# A nanobody against a TIGR02646 family protein

Our landmark is a glutamate, an acidic residue set in a loop between a phenylalanine and an aspartate. It belongs to the target, a TIGR02646 family protein from Myxococcota, and the sequence here may represent just one domain. The binder is a nanobody (VHH) of 121 residues. No experiment stands behind the structures or binding outcomes that follow; all are computed predictions.

Target sequence: MIHVAPQPEPADFDARVRQKGQEDLQGTDELRPHWRHCSLQLWAAYRGVCAYSCLYIPRGTGALTVDHLLPKSKQRALAYEWSNYRLACSRMNARKNAFEDVLDPFEVQDGWFALDLSTLQVTPGAGLPAQVQQRVQDTIDRLDLNDDEFITARTAYYDSYRDGDLAFRHLRKHFPFLAKELVRQGLVQP

Starting nanobody: QVQLQESGGGLVQPGGSLRLSCAASGFLLNLYSIYWVRQAPEKGLEWVSVIRSGGLITYYADSVKGRFTVSRDNAKNTLYLQMNSLKPEDAAQYYCAKADGTRSSDDYGVRGQGTQVTVSS

Here is the predicted structure of the unmutated complex.
Amino acid sequence: MIHVAPQPEPADFDARVRQKGQEDLQGTDELRPHWRHCSLQLWAAYRGVCAYSCLYIPRGTGALTVDHLLPKSKQRALAYEWSNYRLACSRMNARKNAFEDVLDPFEVQDGWFALDLSTLQVTPGAGLPAQVQQRVQDTIDRLDLNDDEFITARTAYYDSYRDGDLAFRHLRKHFPFLAKELVRQGLVQP
Amino acid sequence: QVQLQESGGGLVQPGGSLRLSCAASGFLLNLYSIYWVRQAPEKGLEWVSVIRSGGLITYYADSVKGRFTVSRDNAKNTLYLQMNSLKPEDAAQYYCAKADGTRSSDDYGVRGQGTQVTVSS
């Protein structure tokens, strides 16, 4: 994971999502998924990159979702707030579920997560305060960021880049974590 | 050991103000979402507010919005709840709670013993 800069709420978000959710918030019934009305706006605002895996989510073949950072099962009132939304692929959203031990991508700082270029494993960064390192490790564990599927996906990007099949500018758009790690590790000039 | 301790409760007249404190030990407040919740007699826990990790974003229940303000002092590892224009319905035991890995919607994670707020004429 890398820092994700918060993007402004869309001008039509009140009409598209918030106001439609007001009836549901007044009752005790299951909340209707009005947040799906802004899913493509969220995707565009964050350039299609999953906040958690840092991998591009293709619109045609990907499984883009709206993740509630503070889960709607714990914080019903926040289910229709743009500032509580993160762009996520369906797998990351399903793993995060109602858990709150995942770091907020808006509050991750440079150097908190590192990518081991020999194994393509995500690790805590070097020299972190112990309490920050624990939060990073909890996030890696909860999201299973080093499962075989994600290691395979990261390896495919890195191998294609090294083989000359992908430009560095493509990595900056579609796997920005790898692009930043290549620069930090001195393999690419800024 | 993770611990939270609430203080600053007391008796206040309607329209009055109180400032609650939540002192944390064993963890850094700014790395977690921290809740203020309250419990009136014979009622369940009611969500009051949440400040997200990093402290830039705070949410409030509609019943307290505009009257209550959360703030944080990272140097003291302490969270505050400034309560203004207090109403009789605000009388409750107030808790701060640290979010954890639990999935229960009724748990709010680790909390302290609470501090009592009483509003009466």

Numbering runs sequentially along each chain and follows no antibody scheme, so our glutamate is target E100. Mutations are always in the binder, and each variant is made from, and compared with, the best design so far.

## The binder's CDR loops

The starting nanobody cannot be placed on the target with confidence, so we begin without contacts to reason from.

There is reason to expect that G54D, in CDR2, makes binding weaker. Aspartate adds a negative charge and restricts a backbone that glycine leaves flexible. The variant has no trustworthy pose, so we cannot tell whether either effect matters.

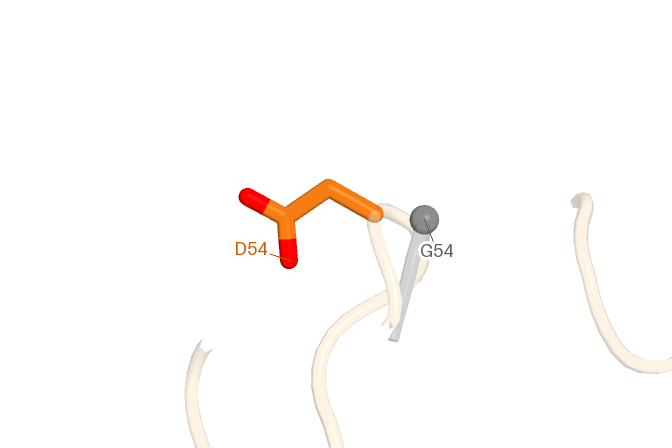
G54D, with the old binder laid onto the new pose and no target residue near enough to draw; close-ups show the old side chain in gray, the new one in orange and any target residues in blue. These views use one predicted model apiece and draw its polar contacts as dashes; the discussion ignores those that don't recur across predictions.

Following S104D, in CDR3, predicted affinity decreases relative to the start. A small neutral side chain becomes an acid, but the placement remains uncertain and no contact explains the loss.

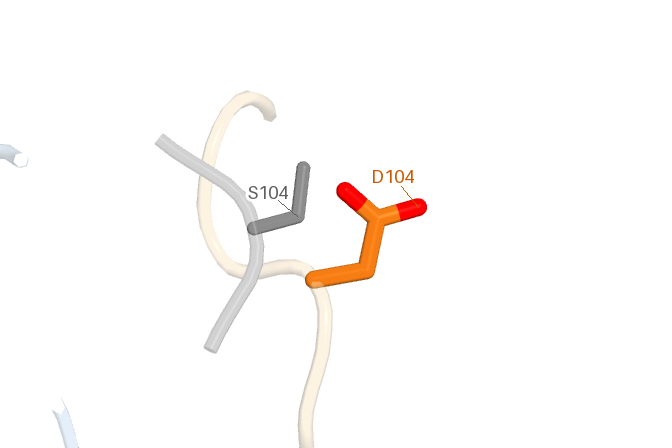
S104D, with no target residue close enough to be drawn.

Once L31S is introduced in CDR1, the modelled interaction weakens. Serine gives up most of leucine's nonpolar surface. That could cost some packing, although without a dependable pose this is only a guess.

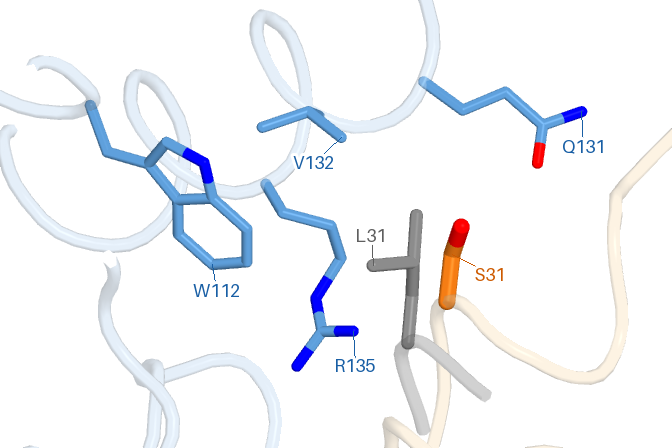
L31S with target W112, Q131, V132 and R135.

With L31Y, computed binding deteriorates versus the start. Tyrosine is larger than leucine, so lost bulk cannot account for both results at this position. How this variant sits on the target is also unresolved.

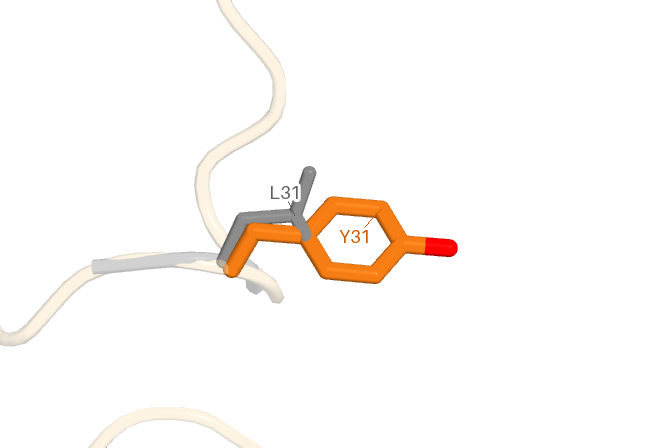
L31Y, with the old binder laid onto the new pose and no target residue within drawing range.

Y35K, in CDR1, gives what is predicted to be a worse binder. An aromatic ring and its hydroxyl are exchanged for a flexible, positively charged chain. The complex is too uncertain to show which difference counts.

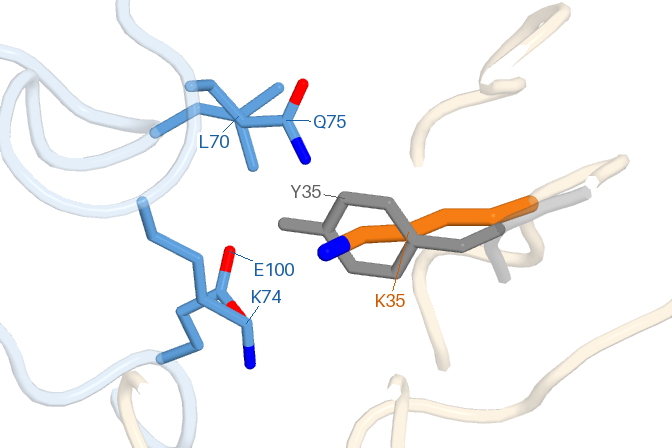
Y35K with target L70, K74, Q75 and E100.

With L31D, expected binding goes down, again with no reliable placement. A small polar residue, an aromatic and an acid all fall short of leucine. We can tentatively infer that binder position 31 prefers a medium-sized aliphatic side chain.

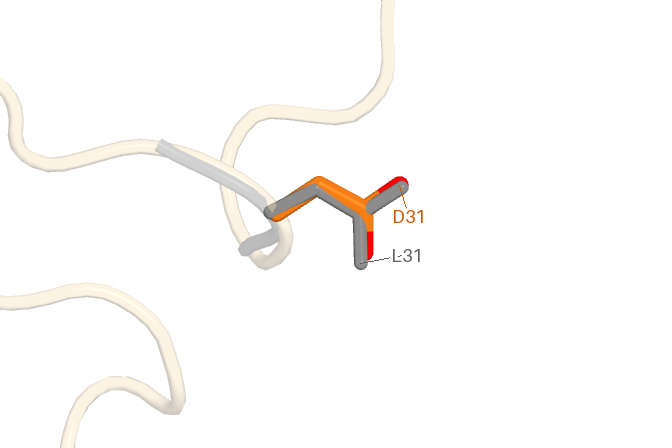
L31D, with the old binder laid onto the new pose and no target residue near enough to show.

We can expect L28S, also in CDR1, to make binding weaker. Another leucine gives way to a small polar residue, and lost nonpolar surface is again plausible, but we have no credible pose to check it against.

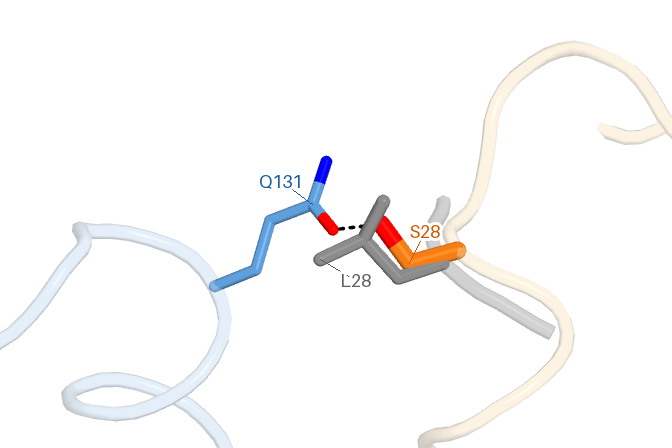
L28S with target Q131.

Modelled affinity decreases following Y59A, in CDR2. Alanine removes both the ring and the side chain's capacity to hydrogen bond, though the uncertain placement leaves the cause open. The starting nanobody is still the best design so far.

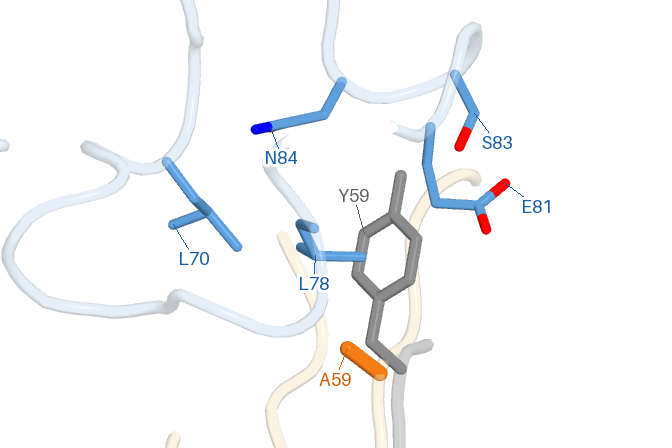
Y59A with target L70, L78, E81, S83 and N84.

## The target's acidic loop, E100 to E107

Once S33N/L56R/A99P is introduced, one mutation in each CDR, the predicted interaction strengthens greatly. The binder now has a confident pose. Its N33 lies against target L70 and hydrogen bonds to target E100, its R56 packs against target E107 and forms a salt bridge with it, and its P99 rests on target E100.

Each change makes chemical sense. Asparagine reaches farther than serine with a hydrogen bond donor, arginine complements an acid as leucine cannot, and proline may stiffen CDR3. Because they arrive together, we cannot credit any one of them. All three are carried forward.

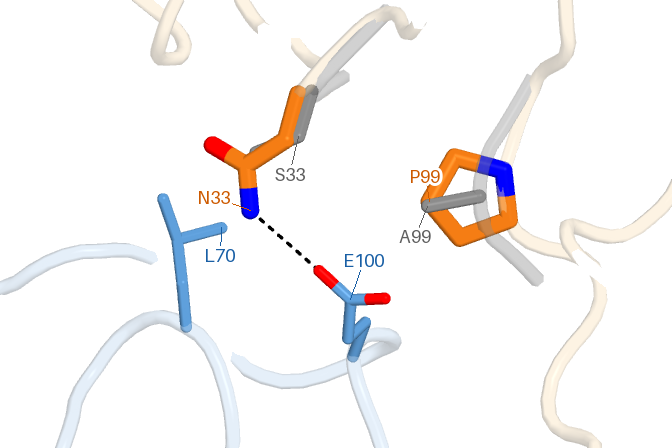
S33N and A99P with target L70 and E100.

With R52D, in CDR2, computed binding improves over the best design so far. Binder R52 lies against target L70 and hydrogen bonds to the backbone of target S83, but it also sits near the positive charge of target R86. D52 gives up those contacts and escapes that repulsion, although it has a like-charged neighbor of its own in target D104.

Elsewhere, binder L31 gains contact with target W112, and binder I57 with target L70 and L78. Binder Y35 loses its packing against target Q75, while binder W47 loses a hydrogen bond to Q75 and contact with target A77. Relief from the arginine pairing and the new hydrophobic packing probably outweigh the costs. R52D is kept.

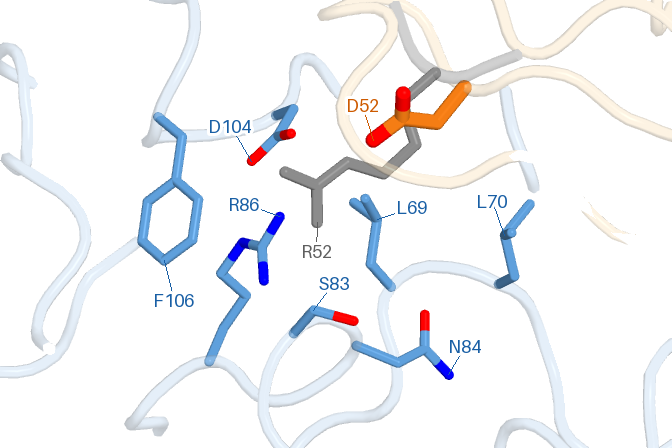
R52D with target L70, S83, R86 and D104, among others.

## CDR3 and the target's K74

S104R brings essentially no change in predicted binding. Serine only grazes target K74, and arginine does the same, which suggests that this side chain contributes little in this pose. The neighboring binder S105 gains contact with target S73, without evident benefit. The best design so far keeps S104.

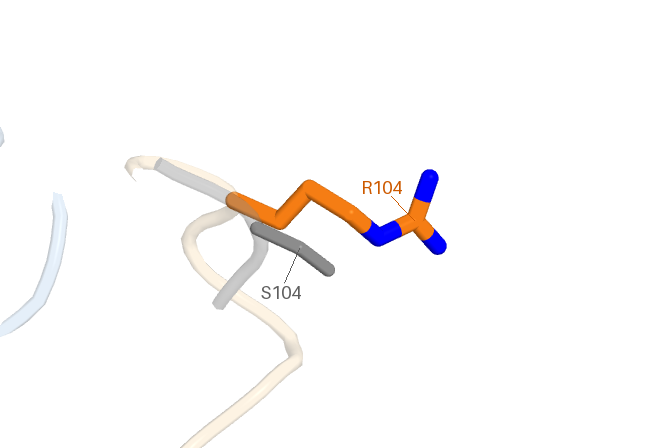
S104R, with no target residue close enough to appear.

## Packing across the interface

With Y32W/R56W/I57M, modelled binding goes down sharply. Binder W32 retains the tyrosine's contact with target R135 and adds one with target D101. Binder W56, however, merely brushes target E107, where arginine makes a salt bridge. Binder M57 still touches target S83 and N84 but loses isoleucine's contacts with target L70 and L78.

The missing charge pair and the reduced hydrophobic packing are both likely causes, but this variant cannot separate them. None of the mutations is retained.

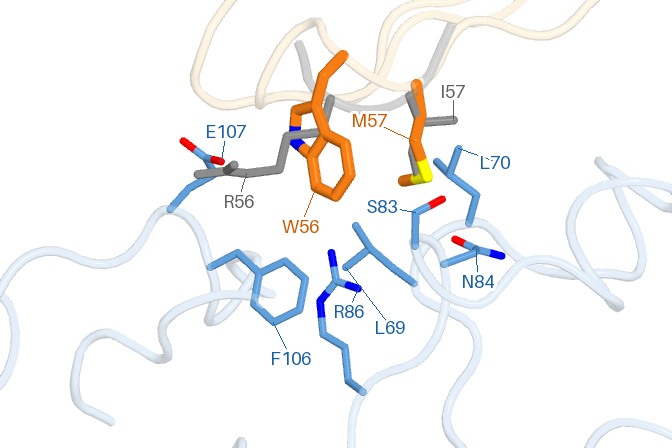
I57M and R56W with target residues including L70, S83, N84 and E107.

There is reason to expect that Y35Q/P99H/R103N makes binding much weaker. Binder Y35 both packs against target E100 and hydrogen bonds to it, whereas Q35 only skims target Q75. Binder H99 keeps proline's contact with E100, adds a hydrogen bond to its backbone and reaches target D101. Binder R103 lies along target N97, A98 and F99; the shorter N103 loses N97 but hydrogen bonds to the F99 backbone.

The pose also shifts. Binder W47 comes away from target Q75, and the backbone of binder G101 loses its hydrogen bond to target R142. The new hydrogen bonds apparently cannot make up for the disturbed fit, though no single mutation can be blamed. The variant is set aside.

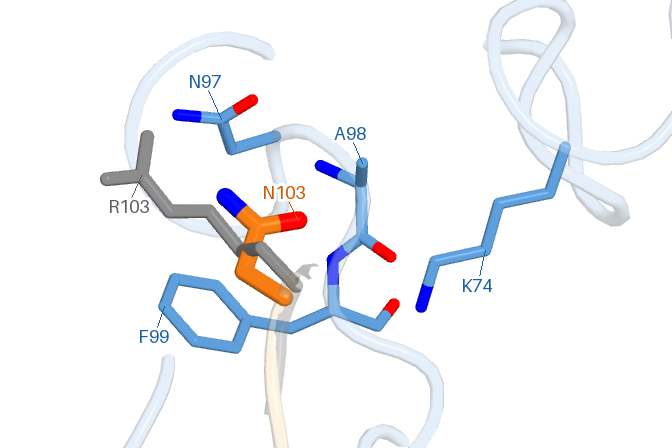
R103N with target K74, N97, A98 and F99.

## The target's helices at R135 and L78

Following Y32R, in CDR1, predicted affinity decreases. Tyrosine rests against target R135, a good partner for an aromatic ring. Arginine keeps the contact but puts two positive charges side by side, and binder L31 also loses its contact with target Q131. Repulsion is a reasonable explanation, and Y32 stays.

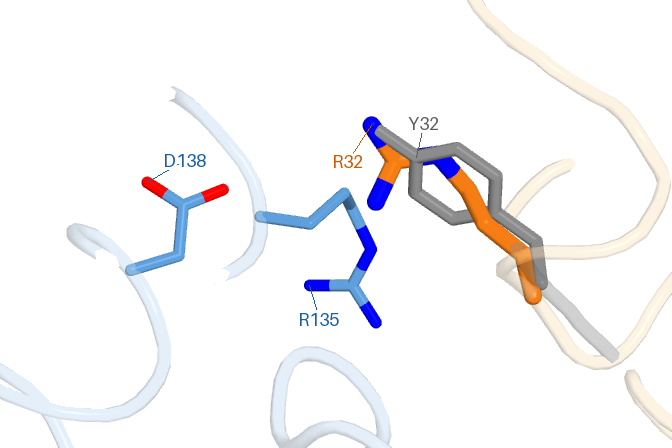
Y32R with target R135 and D138.

Once Y59N is introduced, the modelled interaction strengthens. Binder Y59 lies against target A77 and L78. Asparagine keeps the L78 contact, gives up A77 and hydrogen bonds to target Q75. In CDR3, binder S105 gains contact with target S73 and the backbone of binder D107 hydrogen bonds to target K74, while in CDR2 binder V50 loses contact with target L70.

Recall that alanine here is predicted to weaken the starting nanobody. The backgrounds differ, but together the results suggest that the benefit comes from a well-placed polar group more than from smaller size alone. Y59N is carried forward.

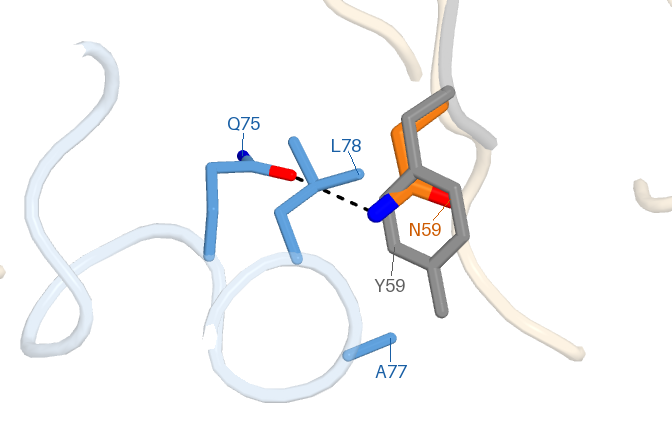
Y59N with target Q75, A77 and L78.

## The whole interface

The best design overall is S33N/R52D/L56R/Y59N/A99P. It has a confidently modelled interface and is predicted to bind far better than the start.

Final nanobody: QVQLQESGGGLVQPGGSLRLSCAASGFLLNLYNIYWVRQAPEKGLEWVSVIDSGGRITNYADSVKGRFTVSRDNAKNTLYLQMNSLKPEDAAQYYCAKPDGTRSSDDYGVRGQGTQVTVSS

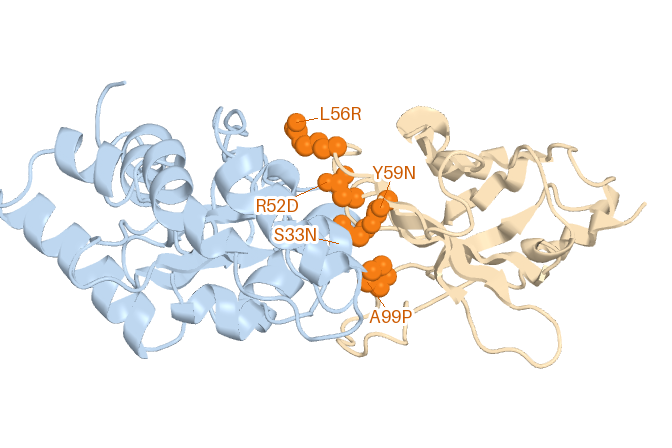
The final complex, with the target in pale blue, the binder in pale orange and the side chains that differ from the start as orange spheres.

What does this target want from a binder? Along its acidic loop, the predictions favor hydrogen bond donors and a complementary charge. Binder N33 and Y35 hydrogen bond to target E100, with P99 packed against it, and binder R56 pairs with target E107. In the confident pose these positions are changed only in groups, so their separate contributions remain uncertain. In CDR3, the long R103 covers target N97 to F99, and the G101 and D107 backbones bond to target R142 and K74, respectively.

In CDR1, the predictions favor aliphatic and aromatic packing. Binder L28 meets target Q131, binder L31 fits among target W112, Q131, V132 and R135, and binder Y32 lies on R135. In CDR2, they favor a branched hydrophobic I57 against target L70 and L78, a compact amide at 59 for target Q75, and aspartate over arginine at 52.

The predictions argue against placing a positive charge beside target R86 or R135, and against exchanging binder L28 or L31 for small polar residues, or L31 for tyrosine. The heaviest predicted losses come with combined mutations that give up the E107 salt bridge and nearby hydrophobic packing, or that remove the tyrosine from E100 and shift the pose, even when they add new contacts.